# Reading a minibinder's interface with CheW

The surface this binder covers on CheW, a chemotaxis protein from Betaproteobacteria, is mostly strand, with a short helical stretch on one side and a loop on the other. Hydrophobic side chains lie here among charged ones and exposed backbone groups. All structures and binding outcomes described are computational predictions, and none comes from an experiment.

Target sequence: MTANTIEQASLHEYLAYSLGEEGFAVDILKVREIRGYEPPTRIAGAPAHIRGVIDLRGTIVPIVDMRIHAGFANPKLDDSTVVIILDLGQRMVGMVVDGVSDVMRIGAKDIRPVPEMNGFDADYLTGLATHDGAMLMVVDVAALFRTMAGTAAVAEAA

Starting binder, 64 residues: SLEEARRRRREEYPDYGMTEEEFEELDYYVELYENGEITLEERSRYLRFKVRVLKKRARRRRQQ

Here is the predicted structure of the unmutated complex.
């Protein structure tokens, strides 16, 4: 299937979210739902970044804390903490982030290549966007979660 | 029932500070999802609505 369908090519909307002081953007076609954070059901022995699972209408969805995955010490859980439920096709993943700020249209002229950084390999970062003077890292969440430990095993256990 | 589903949704959002109009907007979008009728444009509007409500909740807590 090519990515050249008119509907996909004309939709340039992103959900902006934050981890610490850094901003990120994800394609809204990948977003199923946004909820305020509530503790999920814990799984004994899961990696630290797996907060647990929820039952979303019969589907077991792993909840991944992106602050822990990114190496933040002592990530806070407060009223701005949200879970973004992602639809990755054959599975869903919830990602815990520090907040969401906007759903926005970002034009191609506002997206620039990610600079090469020695010792850092983040193939899931596909661009840098500017919106209202702020920099957002554009994330391919399918790529991000394709190799992340613990998410595939939990999702397939359902 | 429809009335029961709407009541459960309101119980799931107790600390969001939503007005009655905002609950009606939530019911509209969720029911479009459940009927399989939501368009990409309506999904965009729903997500914008959710961001607005979540930011309002966070702002209320910061103001104490």
């Amino acid at each position: 299937m090519t990515a050249n369908t008119i509907e996909q090519a004309s939709l340039h909307e992103y959900l902006a979210y934050s981890l610490g002081e850094e901003g990120f953007a994800v394609d809204i076609l990948k977003v199923r739902e946004i909820r305020g954070y509530e503790p999920p059901t814990r799984i004994a022995g899961a990696p630290a970044h797996i907060r647990g699972v929820i039952d979303l209408r019969g589907t077991i969805v792993p909840i991944v804390d992106m602050r822990i995955h990114a190496g933040f010490a002592n990530p806070k859980l407060d009223d701005s903490t949200v879970v973004i439920i992602l639809d990755l096709g054959q599975r869903m993943v919830g990602m815990v982030v520090d907040g969401v700020s906007d759903v926005m249209r970002i034009g191609a002229k506002d997206i620039r290549p990610v600079p090469e950084m020695n010792g850092f390999d983040a193939d899931y970062l596909t661009g840098l966007a500017t919106h209202d003077g702020a920099m957002l890292m554009v994330v391919d969440v399918a790529a991000l979660f394709r190799t992340m430990a613990g998410t595939a095993a939990v999702a397939e256990a359902a | 029932s429809l009335e029961e589903a709407r009541r459960r949704r309101r119980e799931e959002y107790p600390d969001y500070g939503m007005t009655e109009e905002e609950f009606e907007e939530l019911d509209y979008y969720v029911e479009l999802y459940e009927n399989g009728e939501i368009t990409l444009e309506e999904r965009s509007r729903y997500l914008r609505f959710k961001v607005r409500v979540l930011k309002k909740r966070a702002r209320r807590r910061r103001q104490q």

The binder lays its third helix across the site. In the middle, its L47, V51 and L54 meet a hydrophobic patch formed by the target's I28, V31, I34, V82 and V100. Its basic residues reach the target's E13, E33 and D79.

Every mutation is in the binder. Each variant is compared with the parent, the best design up to that point.

## 1. V51→D and R57→G

What happens when V51→D and R57→G are made together in the third helix? The modelled interaction gets weaker. Valine rested against the target's V100 and S101, which aspartate only grazes, and glycine gives up the salt bridge to target D79. A charge beside a hydrophobic patch and a flexible glycine within a helix are both plausible costs. The parent stays.

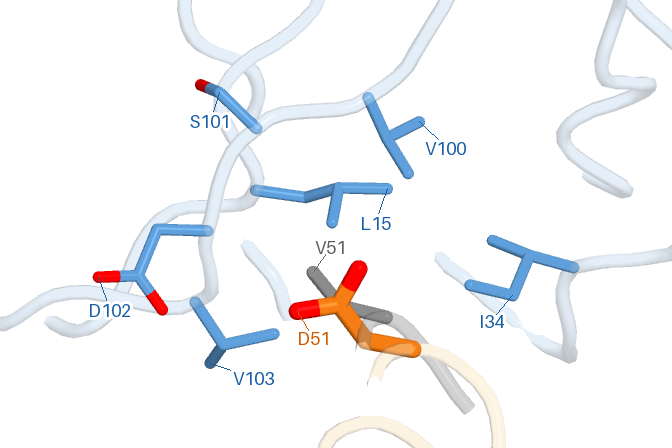
V51→D near target I34, V100 and S101, with the old side chain gray, the new one orange and target residues blue. Throughout, dashed lines are the polar contacts of just the one model drawn; the text goes by what most predictions agree on, which may be fewer bonds.

## 2. L40→V and Y46→K

How does the same helix take L40→V with Y46→K? The pair is predicted to diminish binding sharply. Leucine lay against target L29, while tyrosine touched target E33 and hydrogen-bonded to it. Lysine might seem a natural partner for that glutamate, but the variant cannot be placed reliably on CheW, so its contacts are unknown. Neither mutation is kept.

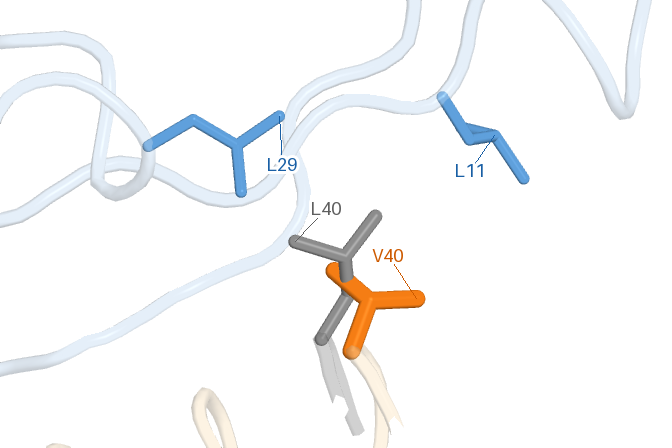
L40→V beside target L11 and L29.

## 3. K50→V and L54→M

What about K50→V and L54→M, a helical turn apart? The modelled interaction is essentially unchanged. Valine still touches target I34 but loses lysine's salt bridge to E33 and its hydrogen bond to the I34 backbone. Methionine keeps target V82 and trades I34 for R35 and V100. Gains may be offsetting losses, and the parent stands.

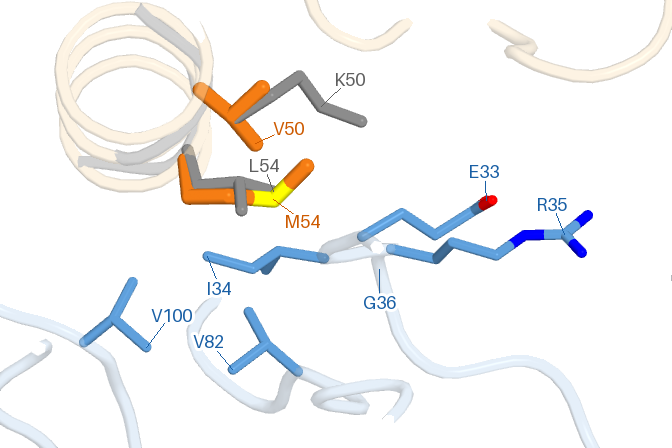
K50→V and L54→M among target E33, I34, R35, V82 and V100.

## 4. Y16→F and K55→D

Suppose a loop takes Y16→F and the third helix K55→D: what follows? Predicted binding diminishes. Without its hydroxyl, residue 16 cannot hydrogen-bond to the backbone of target G36. The short aspartate likewise loses lysine's contact and backbone hydrogen bond with target S101. Either loss could be responsible, and both mutations are dropped.

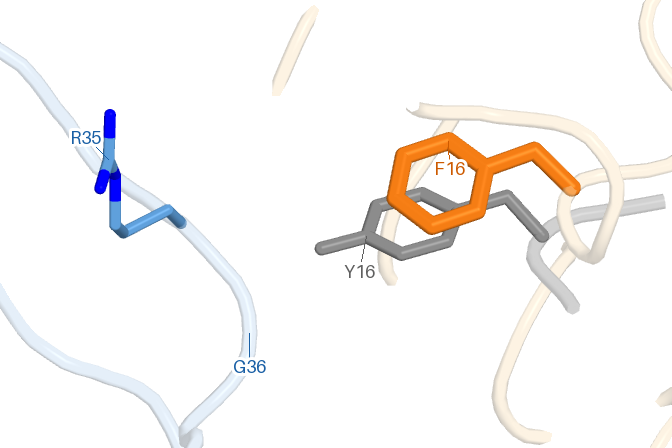
Y16→F next to target R35 and G36.

## 5. R43→A and A58→N

Do R43→A and A58→N, toward opposite ends of the third helix, make a difference? The modelled interaction gets much weaker. Arginine only brushed target I28, L29 and V31, and alanine sat against target S80. No dependable placement emerges for the variant, and those modest contacts hardly explain so large an effect. The parent remains.

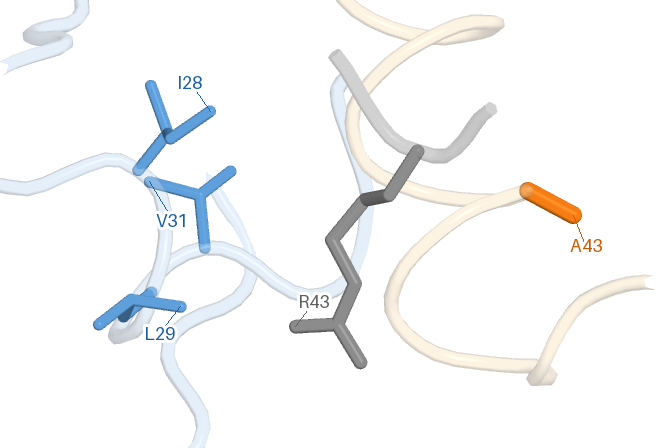
R43→A near target I28, L29 and V31, with the variant laid onto the earlier design's pose.

## 6. R61→Q

What does R61→Q do near the binder's C-terminus? It leaves predicted binding about level. Glutamine still leans on target D79 but cannot form arginine's salt bridge. That pairing seems dispensable, as ion pairs at a solvent-exposed rim often are. The parent keeps its arginine.

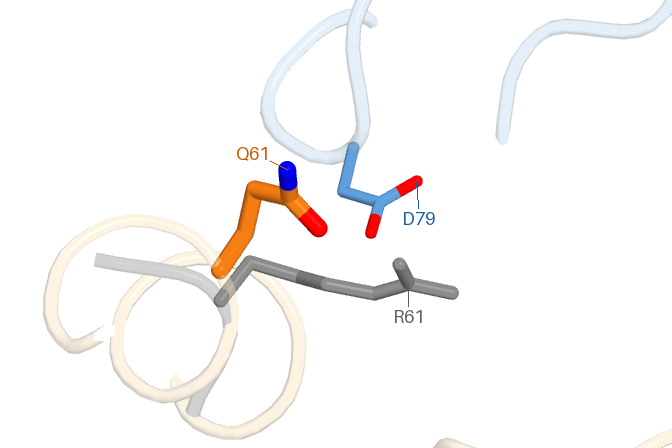
R61→Q beside target D79.

## 7. K55→H

And K55→H on its own, in the third helix? This is predicted to boost binding. Histidine stays against target S101, while the backbone hydrogen bond moves from S101 to V100. Farther along, binder A58 meets target D79 and binder R62 hydrogen-bonds to target S80. The compact ring may seat this end of the helix better. This variant becomes the parent.

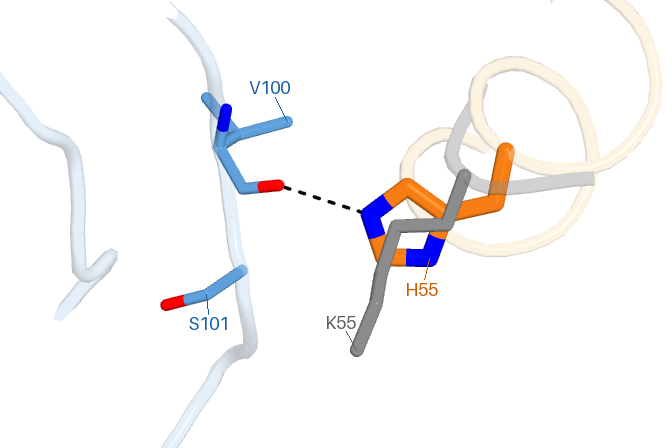
K55→H with target V100 and S101.

## 8. R48→K

Can lysine stand in for arginine in R48→K? The modelled interaction holds steady. Lysine remains against target V103 but loses both the hydrogen bond to its backbone and the salt bridge to target E13. A long, positive side chain is apparently enough here. With no gain, R48 stays.

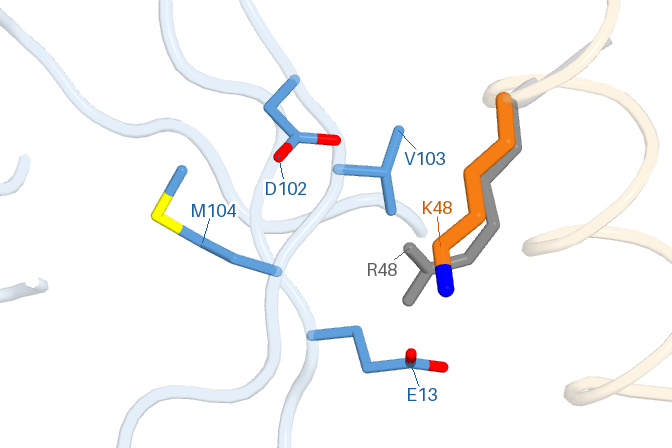
R48→K among target E13, D102, V103 and M104.

## 9. R62→I

How does R62→I fare at the tip of the helix? The modelled interaction weakens. Arginine touched target D79 and hydrogen-bonded to S80, whereas isoleucine finds no lasting partner. Binder K50 also loses its salt bridge to target E33. This polar loop probably suits a long polar side chain better, and R62 is retained.

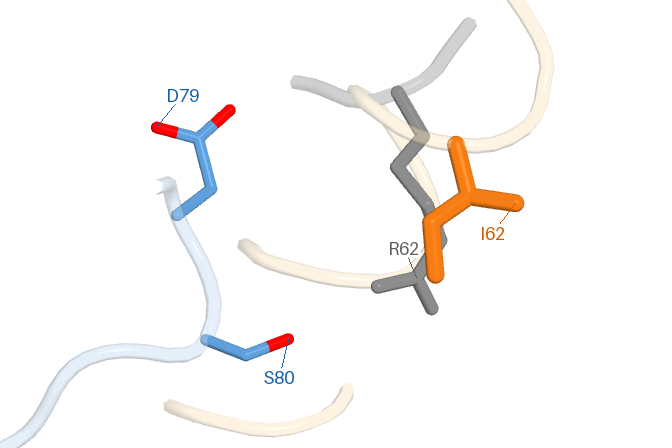
R62→I near target D79 and S80.

## 10. L47→F and L54→F

What comes of two aromatic rings in mid-helix, L47→F and L54→F? They are predicted to diminish binding greatly. Yet both reach farther than leucine: F47 adds target R32, E33 and I34, and F54 adds G36. Touching more need not mean fitting better. One or both rings may be too bulky, though the contacts do not establish this. The leucines stay.

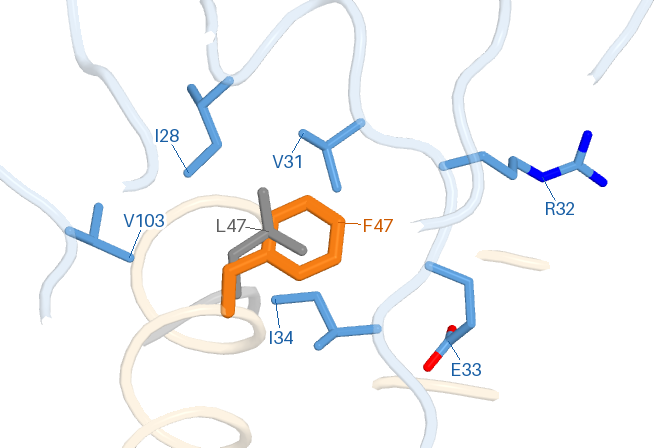
L47→F amid target I28, V31, R32, E33 and I34.

## 11. K50→W

And an aromatic ring between those positions, K50→W? The modelled interaction gets stronger. Tryptophan gives up the salt bridge to target E33 and the hydrogen bond to the I34 backbone, and lies against both residues instead. Binder E12 also gains a salt bridge to target R57. The broad ring plausibly covers this strand better than a slender chain. W50 joins the parent.

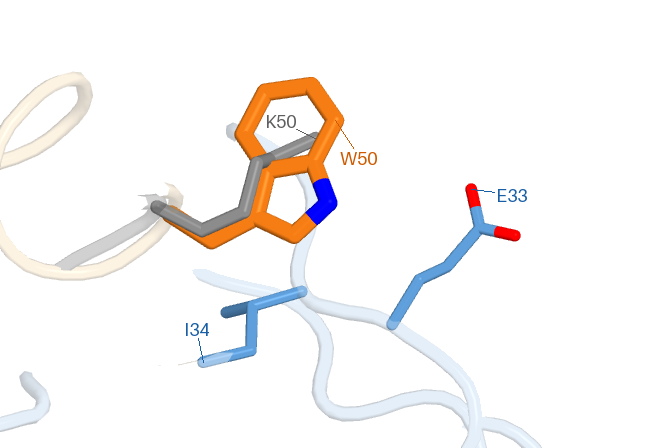
K50→W over target E33 and I34.

## 12. Y16→F and L40→Y

What if Y16→F is now paired with L40→Y? Predicted binding diminishes steeply. Tyrosine 40 keeps target L29, adds I28, and hydrogen-bonds to the backbones of L11 and E13. But F16 again loses the bond to target G36, and binder W50 slips off target E33. Both variants carrying F16 suffer, which suggests that the hydroxyl matters, although it is never removed alone. The parent is unchanged.

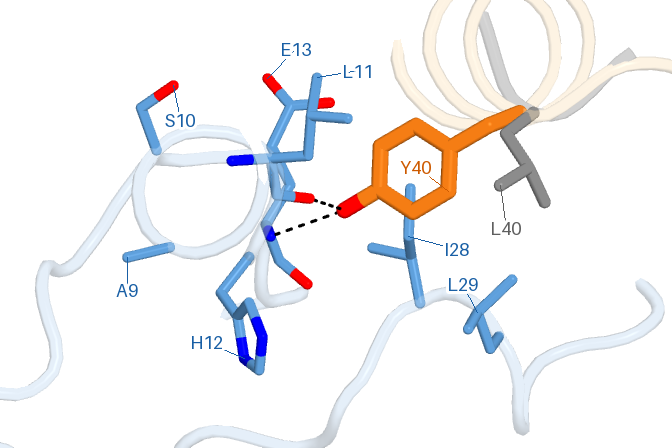
L40→Y near target L11, E13, I28 and L29.

## 13. Y46→A

What is the effect of trimming one third-helix side chain, Y46→A? The modelled interaction becomes far weaker. The parent's ring rests on target E33, and without it no trustworthy arrangement of the complex is found. This single mutation marks Y46 as important and suggests that its loss could also account for variant 2. Tyrosine stays.

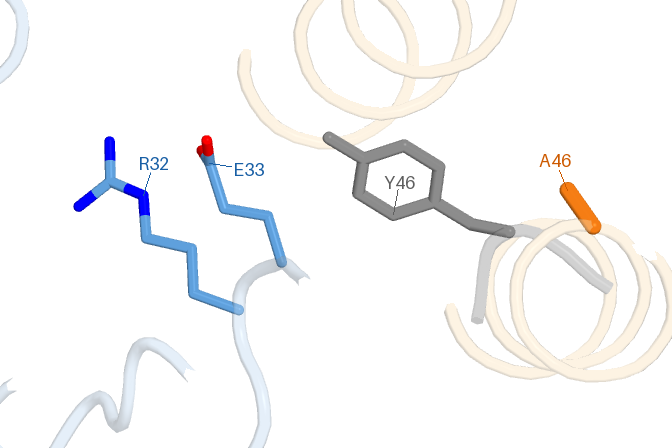
Y46→A beside target R32 and E33.

## 14. W50→R

How does a return to positive charge, W50→R, compare? It is predicted to diminish binding. Arginine restores the salt bridge to target E33 and the hydrogen bond to the I34 backbone that lysine once made. Tryptophan outperforms both basic residues, so broad coverage seems to count for more here than charge pairing. W50 is kept.

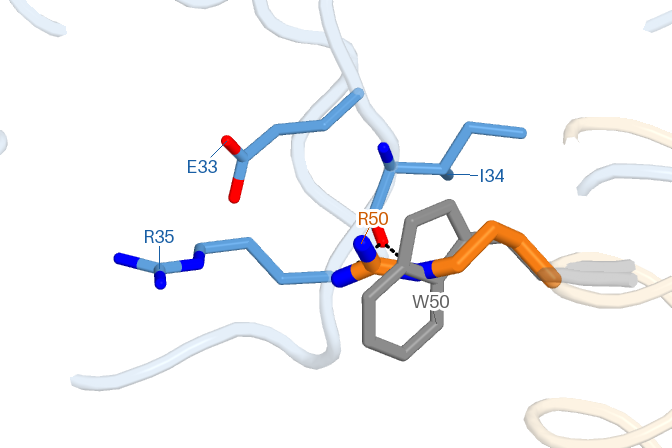
W50→R with target E33, I34 and R35.

## 15. R43→M and R48→D

What follows from replacing two third-helix arginines, R43→M and R48→D? The modelled interaction gets much weaker. The binder shifts to another orientation, with residue 43 leaving target L29 and residue 48 leaving E13 and V103. Aspartate may be repelled by target E13 and D102, but both variants lacking R43 fare badly, so either mutation could be at fault. Neither is adopted.

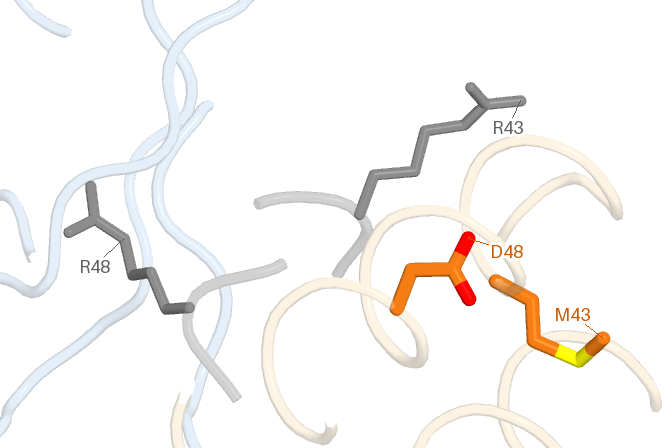
R43→M and R48→D, with the old binder laid onto the new pose and no target residue close enough to draw.

## 16. Y13→F and Y33→L

What about Y13→F in a loop and Y33→L in the second helix? Together they are predicted to boost binding. Binder residue 13 exchanges a hydrogen bond to target E33 for contact with R35, while binder L33 touches target R32 as tyrosine did. Binder R43 and Y46 gain hydrogen bonds to the backbones of target V31 and R32, respectively, hinting at a closer fit. The credit cannot be divided, and both mutations enter the parent.

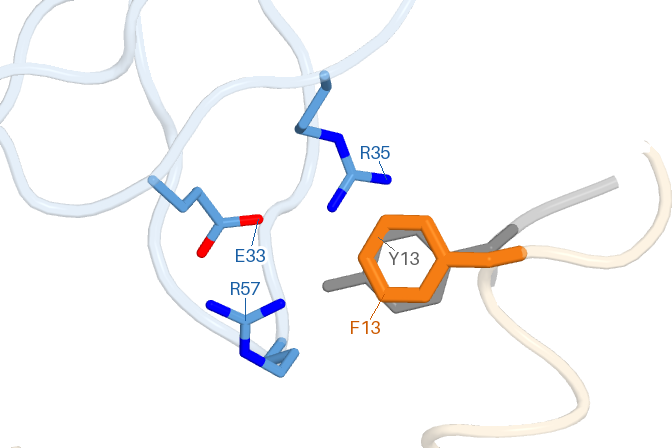
Y13→F near target E33, R35 and R57.

## 17. L40→E and L54→V

How does the third helix respond to L40→E with L54→V? Predicted binding hardly moves. Glutamate abandons target I28 and L29 and sits near the similarly charged E13. Valine keeps target I34 and V82 and adds R35, while binder R57 hydrogen-bonds to the backbone of target Y37. Such gains may balance a cost at position 40. The parent carries on.

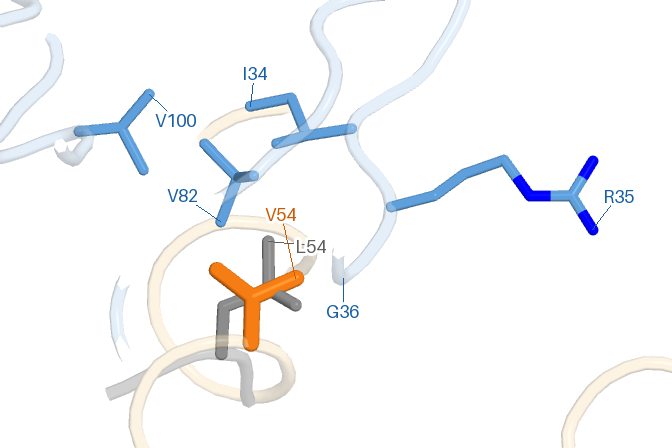
L54→V among target I34, R35 and V82.

## 18. L33→A and R62→P

What do L33→A in the second helix and R62→P in the third bring? The modelled interaction gets weaker. Alanine no longer reaches target R32, and proline, a poor helix former, loses target D79. Binder R43 also leaves target I28 and L29, and binder Y46 loses its backbone hydrogen bond. Either mutation could contribute, and both are discarded.

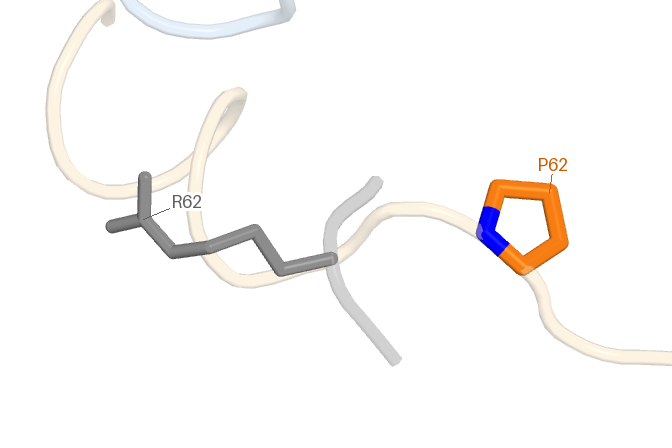
R62→P, with the old binder laid onto the new pose and no target residue near enough to show.

## What CheW asks of a binder

The best design is variant 16, carrying Y13→F, Y33→L, K50→W and K55→H. Its interface is modelled with confidence, and its predicted binding is far stronger than the starting design's.

Final binder: SLEEARRRRREEFPDYGMTEEEFEELDYYVELLENGEITLEERSRYLRFWVRVLHKRARRRRQQ

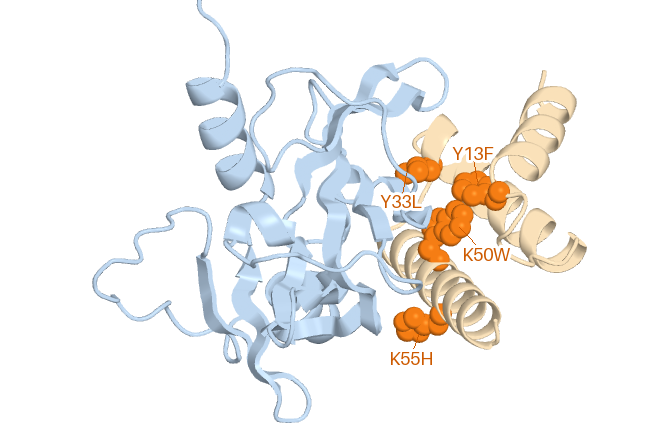
The final complex, with the target pale blue, the binder pale orange and side chains that differ from the start as orange spheres.

The predictions favor a helix with aliphatic side chains at 47, 51 and 54 over the target's hydrophobic patch, flanked by Y46 and W50 along the target strand from R32 to I34. Histidine suits position 55, where it bonds to the backbone of target V100. Position 48 accepts arginine or lysine, and position 62 prefers arginine near target D79, whereas the charge at 61 appears optional. Paired mutations give less direct support for keeping Y16 and R43 and for combining F13 with L33.

They disfavor removing the ring at 46 or placing phenylalanine at both 47 and 54. Aspartate at 48, 51 or 55 also looks unpromising, though each appeared only with another mutation. On this surface, well-placed side chains of the appropriate size are expected to matter more than extra salt bridges.